The target was cellulose synthase from Caulobacteraceae.

Target sequence: MLKSLSSRTAAPEAAKVADAADLRYLAARQFSAQWRAVMLAMADELFENFSAQEAWGFYRQIGLRVSRSVALPPVKTLEELEASLNVVLAEMDWGYVSLSLADSAIAIRHRAYPGQYLEDASGHWRRAFCALLEGVYTVWLQSQGGRPEMTATHREGASDDVLEFSYGL

Starting binder sequence: MKEEIREAFRKRYLEDFPDEEEYFNKELDKIFEEKESKGESLDFFVFETLDGYDLFMWLNEDGEAKMLKARR

A model of the two together, with the target as the first chain:
């Protein structure tokens, strides 16, 4: 879908309330079957055979590397920054983000991460993607001119379905 | 060093809010005192303007203050 939802006028076809089972089915299909087993196995291998800190650091470094190829424009508002991030995330099918100001930081809430509805009994894939996003958001937000000491740091939220970070610590 | 940091933030703030210097100085002092009591960095913070906007303010590598406005 190349058009934004805001460009659609469909009053009699107003958005349906989606069933959770349907959402899980659709979300599972968005994580490529070609690569799914490899990515899940890699996360298991790293978190089972290395320290948690080493495995986290590996994925964070991958996040730093992936994000460096993306140039974000300078922005003046948090809403503009959020919109820019969501353009890039949508192109990658990595979900979407909302930004707010809280506790002397930018609060980052990432939704619909790839593989969110897959069986992840160990939790290793979720941890891997959190670590990867920690690197990604660090690079993307630093691109607005922050000091190297300013980083995105993962925070445990109220729900496993929303990945939360704080930029500024 | 702390006064240099205050000057950087003041200069940036007054570019957008030139009539609010006394307010800014007073509120910044409160923010810095609280952060110092907690051992937190003075290089970034959230600031509420007189007209109710929230700002995220930070120092870049050159020591220049930057800001992003957020809607209330």
């Amino acid at each position: 879908m190349l058009k934004s939802l805001s460009s659609r006028t469909a009053a009699p076809e107003a958005a349906k309330v989606a069933d959770a089972a349907d959402l899980r089915y659709l979300a599972a299909r968005q994580f490529s079957a070609q690569w799914r087993a490899v990515m899940l196995a890699m996360a298991d291998e790293l978190f089972e055979n290395f320290s948690a800190q080493e495995a986290w650091g590996f994925y964070r470094q991958i996040g730093l590397r992936v994000s460096r190829s993306v140039a974000l424009p300078p922005v003046k508002t948090l809403e503009e920054l959020e919109a820019s991030l969501n353009v890039v995330l949508a192109e990658m099918d990595w979900g979407y983000v909302s930004l707010s100001l809280a506790d002397s930081a930018i609060a980052i809430r990432h939704r619909a991460y790839p593989g969110q509805y897959l069986e992840d009994a160990s939790g290793h894939w979720r941890r891997a993607f959190c670590a990867l996003l920690e690197g990604v958001y660090t690079v993307w937000l630093q691109s607005q001119g922050g000091r190297p000491e300013m980083t995105a740091t993962h925070r445990e939220g109220a729900s496993d379905d929303v990945l939360e970070f704080s930029y500024g610590l | 060093m702390k006064e240099e940091i205050r000057e950087a933030f003041r200069k940036r703030y007054l570019e957008d809010f030139p009539d609010e210097e006394e307010y800014f100085n007073k509120e910044l002092d409160k923010i810095f005192e609280e952060k110092e009591s907690k051992g937190e960095s003075l290089d970034f913070f959230v600031f509420e303007t007189l007209d109710g906007y929230d700002l995220f303010m930070w120092l870049n590598e050159d020591g220049e203050a930057k800001m992003l406005k957020a809607r209330r």

All structures and binding outcomes described here were computed, and none was measured.

## Trial 1: Positions 56, 68 and 71

The first trial made the binder swaps Phe56→Met/Leu68→Arg/Arg71→Met. Phe56 had rested against the target's Leu101, Ala105, Ile106 and Met150, Leu68 lay along Val75, Lys76 and Thr77, and Arg71 made a backbone hydrogen bond to Glu79. The variant was predicted to bind far more weakly than the starting design. It had no reliable placement, though losing an aromatic ring and putting charge beside Val75 could each have spoiled hydrophobic packing.

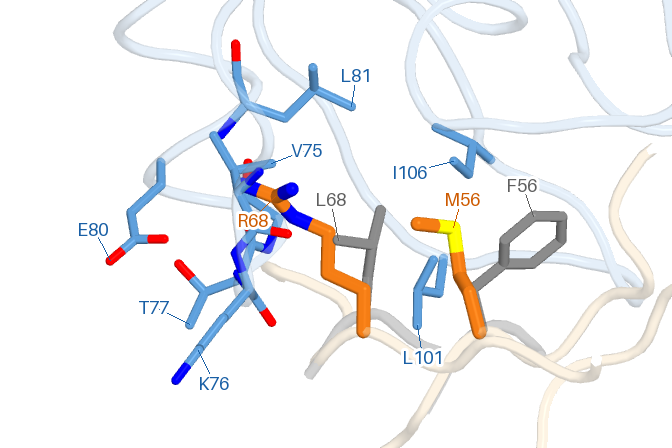
Phe56→Met/Leu68→Arg overlaid on the earlier pose, with old side chains gray, new ones orange and target residues, including Val75, Leu101 and Ile106, blue. Each close-up shows one of several predicted models, with close polar atoms joined by dashes; the text follows the consensus of the predictions, so the two can differ.

## Trial 2: Positions 59 and 71

Leu59→Tyr/Arg71→Tyr replaced binder residues that met the target's Arg147 and Glu79, respectively. The predicted binding outlook was neutral, and the starting design remained the incumbent. Tyr59 only grazed Arg147, while Tyr71 leaned on Thr77 and kept the bond to Glu79, probably because a backbone bond does not require arginine.

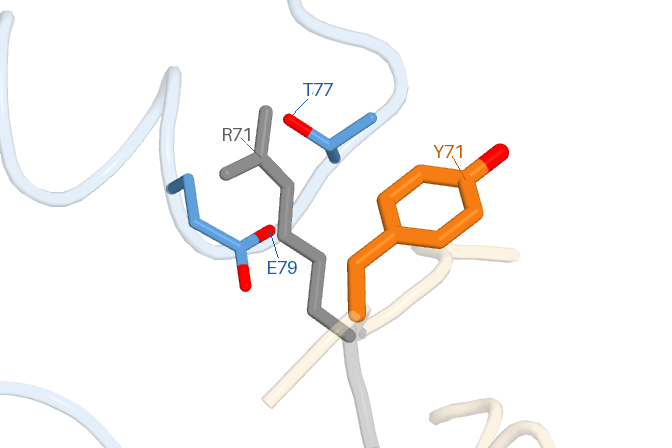
Arg71→Tyr beside the target's Thr77 and Glu79.

## Trial 3: Positions 56, 60 and 69

Phe56→Tyr/Asn60→Arg/Lys69→Met altered the ring facing the target's Leu101 and Ile106, a backbone link to its Arg147, and backbone pairing with its Lys76 and Leu78. What the swaps produced, in prediction, was much weaker binding. No dependable complex emerged. A hydroxyl among nonpolar groups, or a positive charge near Arg147, may have been responsible.

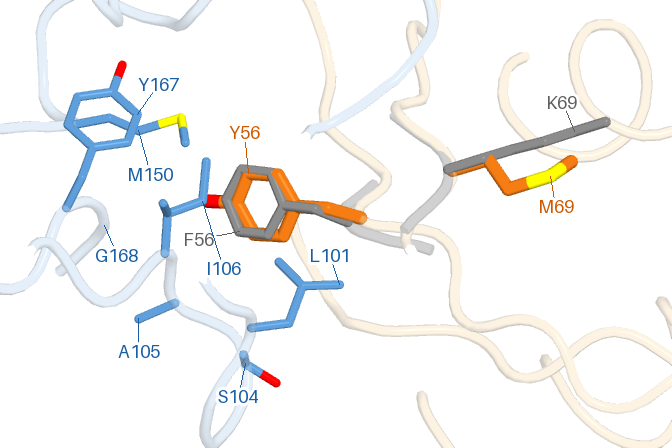
Phe56→Tyr/Lys69→Met, with target residues including Leu101, Ile106 and Met150.

## Trial 4: Positions 43 and 47

In Asp43→Met/Phe47→Ile, the aspartate had formed a salt bridge with the target's Arg147, whereas the phenylalanine had no consistent partner. The pair was expected to raise affinity and became the incumbent. Met43 lay against Arg147, and Ile47 still made no lasting contact. The salt bridge was apparently dispensable, perhaps because arginine's aliphatic stem also offers a packing surface, but neither swap could be credited alone.

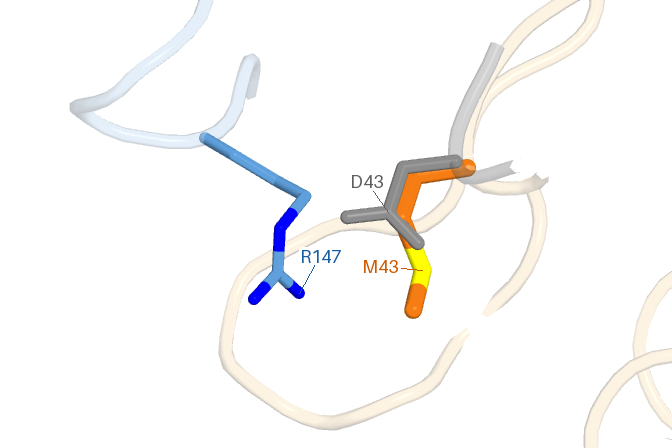
Asp43→Met beside the target's Arg147.

## Trial 5: Positions 70 and 71

Ala70→Val/Arg71→Pro changed the binder's third strand, where Ala70 nestled against the target's Leu78 and Leu101 and Arg71 bonded to Glu79. One would have expected this variant to bind far more weakly than the incumbent. Its position on the target was uncertain. Proline lacks the amide hydrogen used in strand pairing, and valine may have crowded the leucines.

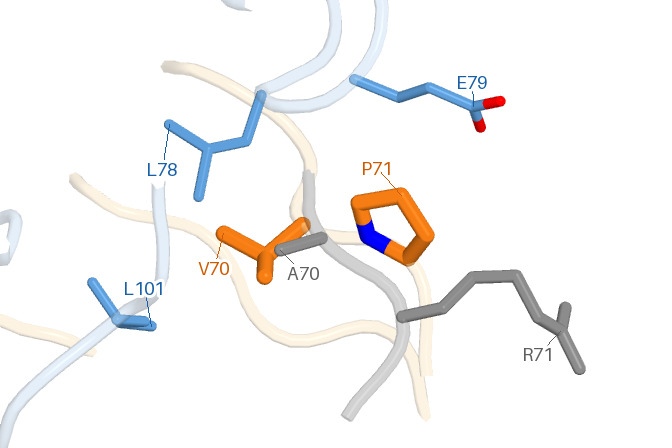
Ala70→Val/Arg71→Pro with the target's Leu78, Glu79 and Leu101.

## Trial 6: Positions 44 and 58

Phe44→Glu/Trp58→Ser removed two binder rings. Phe44 had touched the target's Ser104, Met150, Gly168 and Leu169, while Trp58 covered Gln144, Gly145 and Met150 and hydrogen-bonded to the Gly145 backbone. The computed outlook for binding was negative. Glu44 retained Met150 and Leu169 and bonded to the latter's backbone, but Ser58 reached only Met150. Reduced coverage of the target's glycine-containing loop was a plausible cause.

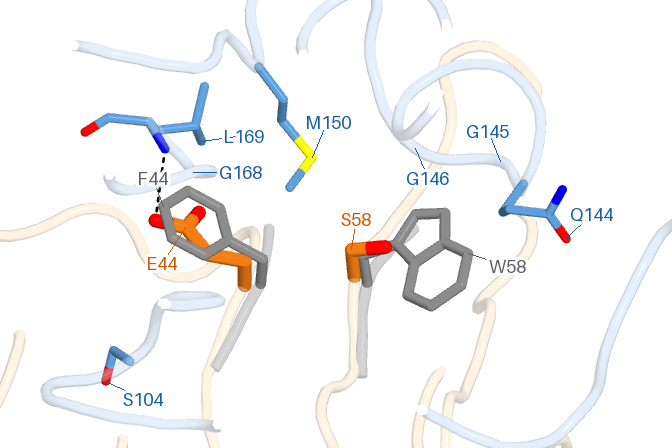
Phe44→Glu/Trp58→Ser with target residues including Gly145, Met150 and Leu169.

## Trial 7: Positions 44, 60 and 61

Phe44→Trp/Asn60→Lys/Glu61→Ile again changed the ring beside the target's Met150 and Leu169, along with the residues meeting its Arg147 and Pro148. The modelled result was much weaker binding. Without a trustworthy pose the cause remained open, although a positive residue had once more been introduced near Arg147 while a neighbouring negative charge was removed.

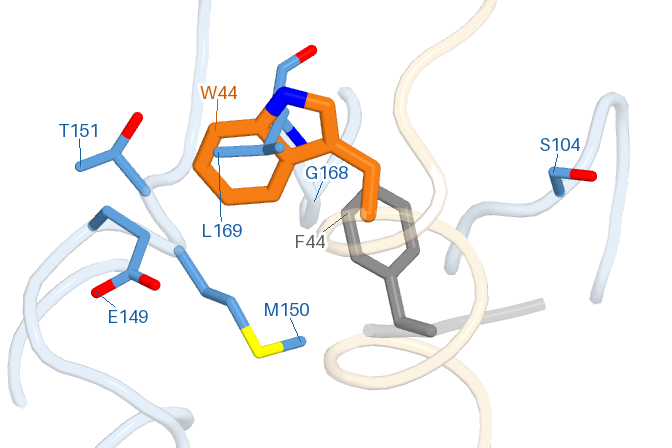
Phe44→Trp overlaid on the earlier pose, near the target's Ser104, Met150 and Leu169.

## Trial 8: Positions 69 to 71

Lys69→Glu/Ala70→Arg/Arg71→Gly rewrote the binder segment that paired with the target's Lys76, Leu78 and Glu79 and touched Leu101. These swaps were expected to lower affinity sharply. The variant could not be placed with confidence. Arginine probably fitted poorly against the two leucines, and flexible glycine may have loosened the strand.

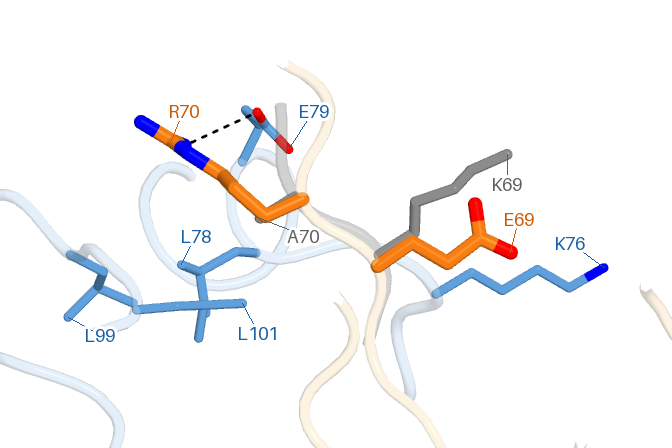
Ala70→Arg/Lys69→Glu with target residues including Lys76, Leu78 and Leu101.

## Trial 9: Positions 58 and 60

Trp58→Phe/Asn60→Asp exchanged the ring over the target's Gln144, Gly145 and Met150 and the residue whose backbone bonded to Arg147. One would have expected tighter binding from this variant, which replaced the incumbent. Phe58 contacted Gln144, Gly146 and Met150, giving up the Gly145 hydrogen bond, and Asp60 kept the link to Arg147. A smaller ring seemed sufficient, and negative charge may have complemented the arginine, although no salt bridge appeared.

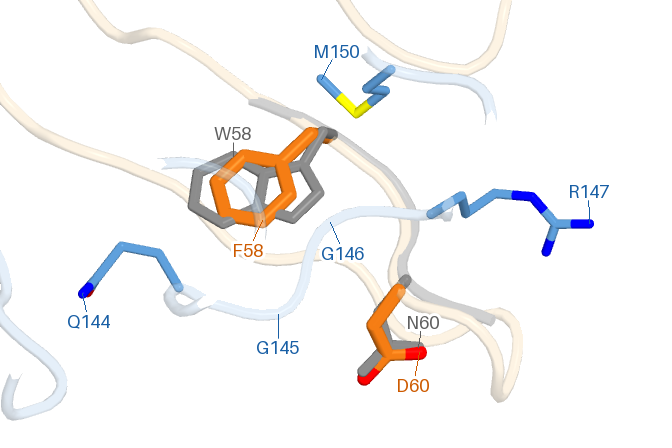
Trp58→Phe/Asn60→Asp with target residues including Gly146, Arg147 and Met150.

## Trial 10: Positions 43 and 71

Before Met43→Arg/Arg71→Tyr, the methionine only brushed the target's Arg147, and the arginine held its backbone bond to Glu79. The predicted outlook was essentially unchanged, so the incumbent stayed. Arg43 lay against Arg147 despite their like charges, and Tyr71 again added contact with Thr77 while preserving the bond. Both positions appeared fairly tolerant.

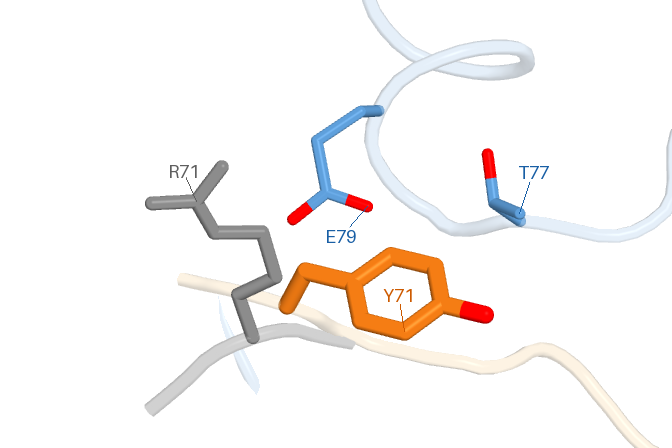
Arg71→Tyr with the target's Thr77 and Glu79.

## Trial 11: Positions 50, 56 and 68

Leu50→Pro/Phe56→Tyr/Leu68→Phe involved a strand residue without a regular target partner, the ring on the target's Leu101 and Ile106 patch, and the leucine against its Val75 and Lys76. What followed was a large drop in predicted binding. No credible pose was found. Proline could have disrupted the binder's own sheet, so the blame could not be fixed on either new ring.

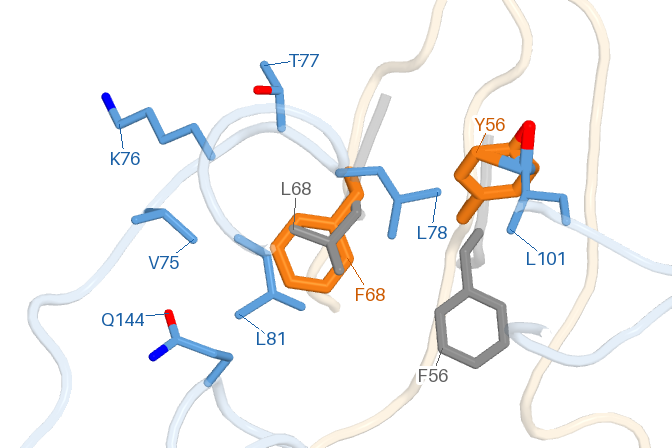
Phe56→Tyr/Leu68→Phe with target residues including Val75, Lys76 and Leu101.

## Trial 12: Positions 44, 45 and 69

The next swaps were Phe44→Gln/Phe45→Ala/Lys69→Phe. Phe44 had lain on the target's Met150, Gly168 and Leu169, Phe45 skimmed Ser104, and Lys69 paired with the backbone of Lys76 and Leu78. Affinity was expected to rise, and all three were carried forward. Gln44 hydrogen-bonded to the backbones of Ser104 and Leu169, Ala45 still skimmed Ser104, and Phe69 kept the pairing while also touching Thr77. An amide suited to exposed backbone and a ring covering threonine may both have helped.

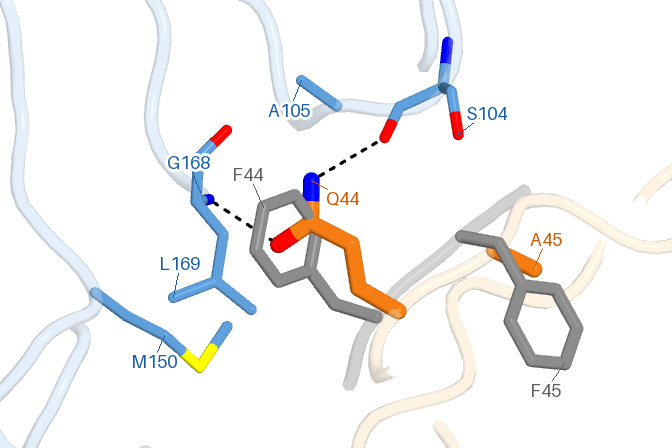
Phe44→Gln/Phe45→Ala with target residues including Ser104, Gly168 and Leu169.

## Trial 13: Positions 4, 16 and 49

Glu4→Lys/Asp16→Glu/Thr49→Ser changed two residues in the binder's first helix and one in its first strand, none in sustained contact with the target. One would have expected this variant to bind far more weakly than the incumbent. It yielded no convincing complex, and the contacts offered no explanation, although the binder's fold may have been affected.

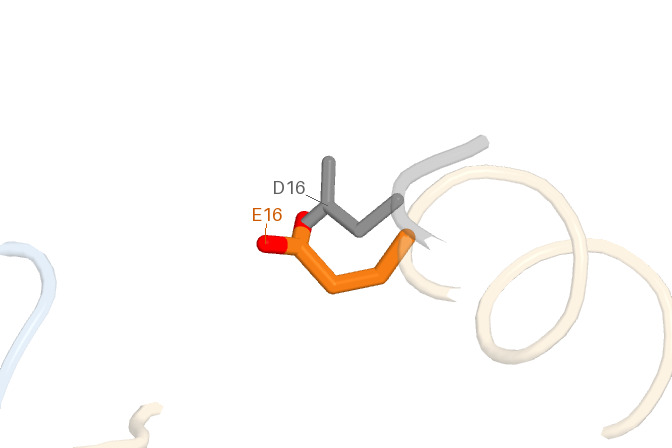
Asp16→Glu overlaid on the earlier pose, with no target residue near enough to draw.

## Trial 14: Positions 59, 60 and 71

In Leu59→Thr/Asp60→Glu/Arg71→Lys, Leu59 had lightly touched the target's Gly145 and Arg147, Asp60 bonded through its backbone to Arg147, and Arg71 by then only grazed Glu79. The computed binding outlook was strongly negative. No pose was well supported. As all charges were preserved, side-chain shape or lost hydrophobicity near Arg147 might have mattered.

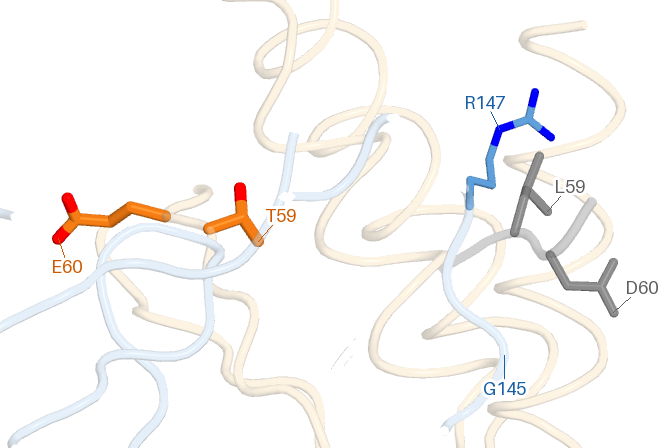
Leu59→Thr/Asp60→Glu overlaid on the earlier pose, beside the target's Gly145 and Arg147.

## Trial 15: Positions 46 and 49

Val46→Ile/Thr49→Ser lengthened a side chain resting on the target's Leu101 and Ser104 and shortened one with no stable target contact. What the pair produced was much weaker predicted binding. The placement was unreliable. Isoleucine may have been too large, but Thr49→Ser had also featured in trial 13, suggesting that the binder's strand might depend on threonine's branched side chain.

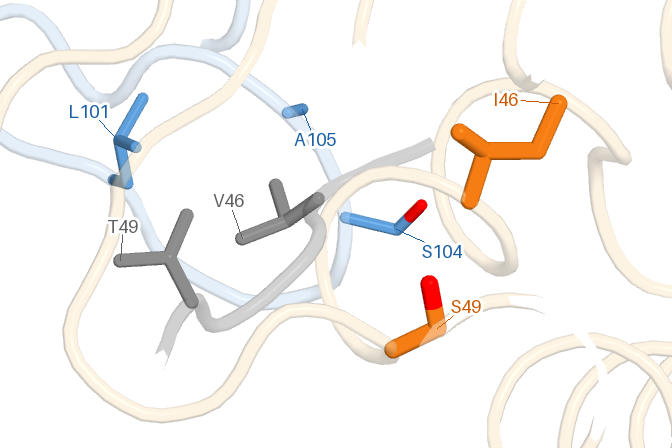
Val46→Ile/Thr49→Ser overlaid on the earlier pose, with the target's Leu101, Ser104 and Ala105.

## Trial 16: Positions 28 and 48

Leu28→Ile/Glu48→Ile changed residues in the binder's second helix and first strand, neither of which regularly met the target. The swaps were expected to raise affinity, and the variant became the incumbent. Neither isoleucine made a steady contact, but the binder's Ile47 now settled against the target's Leu101 and Ser104. Hydrogen bonds from the binder's Lys35 and Gln44 to Ser104 disappeared, with Gln44 packing there instead. The benefit was presumably indirect, perhaps because isoleucine favors strand structure at position 48.

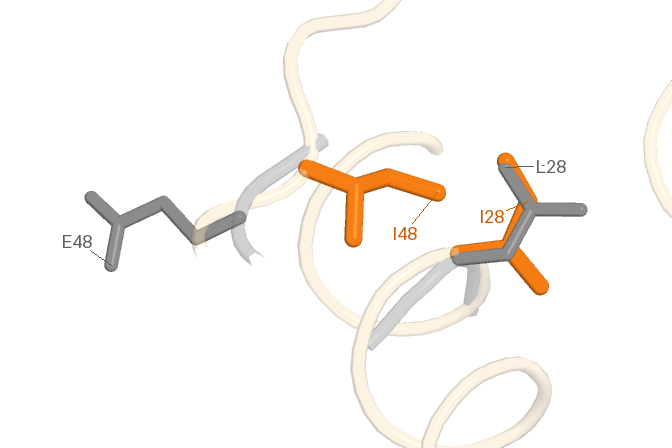
Leu28→Ile/Glu48→Ile, with no target residue near enough to draw.

## Trial 17: Positions 61 and 70

Glu61→Gln/Ala70→Ile altered the residue on the target's Pro148 and the small side chain against its Leu78 and Leu101. One would have expected much weaker binding than from the incumbent. Ile70 still met both leucines, whereas Gln61 only brushed Gly145, Arg147 and Pro148. Crowding at position 70 would fit the valine and arginine trials too, although the lost charge at 61 could also have contributed.

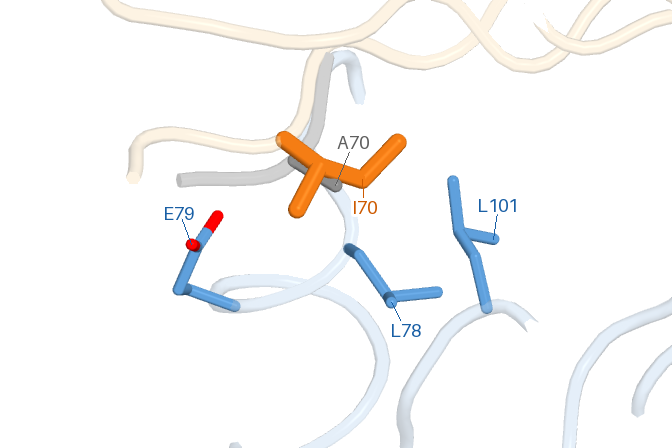
Ala70→Ile with the target's Leu78, Glu79 and Leu101.

## Trial 18: Positions 45, 60 and 61

Ala45→Leu/Asp60→Lys/Glu61→Asn replaced a faint contact with the target's Ser104 and the acidic pair at its Arg147 and Pro148. The predicted outlook for binding was strongly negative. The binder shifted, with Lys60 forming a salt bridge to the target's Glu79 and Asn61 bonding to Thr77 and Glu79. Leu45 had no steady partner, and the binder's Ile47 left Leu101 and Ser104. The charge change may have drawn the binder toward Glu79 at the expense of its earlier packing.

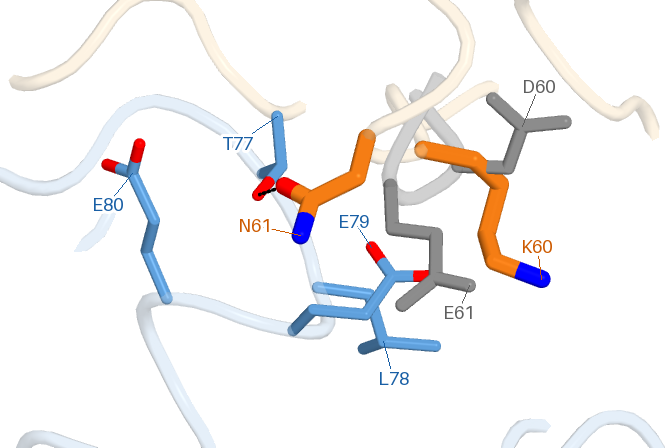
Asp60→Lys/Glu61→Asn with the target's Thr77, Leu78 and Glu79, the old binder overlaid on the new pose.

## The final design and the target's preferences

The best design came from trial 16 and accumulated the swaps of trials 4, 9, 12 and 16. It was predicted to bind far better than the start, with a confidently modelled interface.

Final binder sequence: MKEEIREAFRKRYLEDFPDEEEYFNKEIDKIFEEKESKGESLMQAVIITLDGYDLFMFLDEDGEAKMLFARR

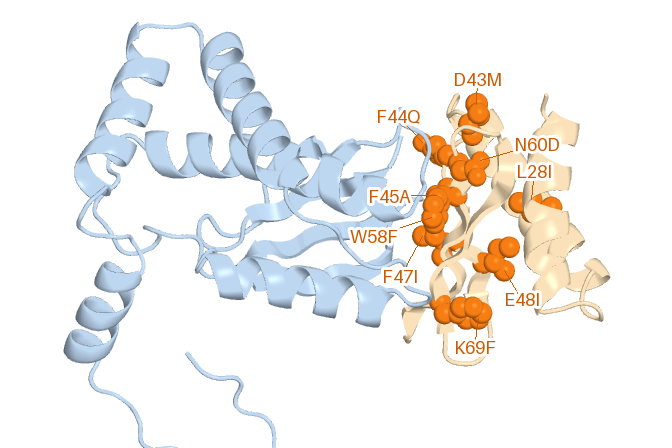
The final complex, with the target pale blue, the binder pale orange and side chains differing from the start as orange spheres.

The predictions favored a binder strand at positions 68 to 71 running along the target's Val75 to Glu79, with leucine at 68, backbone pairing through Phe69 and a small alanine at 70. Position 71 accepted arginine or tyrosine. Ala70, Phe56 and Ile47 converged on the target's Leu101, which appeared to call for closely fitted nonpolar side chains.

Along the target's Gly146 to Met150, the favored binder residues were an aromatic Phe58, Leu59 pairing with the Arg147 backbone, and acidic Asp60 and Glu61. Gln44 suited the target's Ser104 and Leu169, while position 43 needed no salt bridge.

The predictions argued against enlarging Ala70, replacing Phe56, placing positive charge at 60, removing the charge at 61, putting proline in the strands or trimming Thr49 to serine. Because every trial combined swaps, these preferences rested on recurring patterns, and none was isolated to a single residue.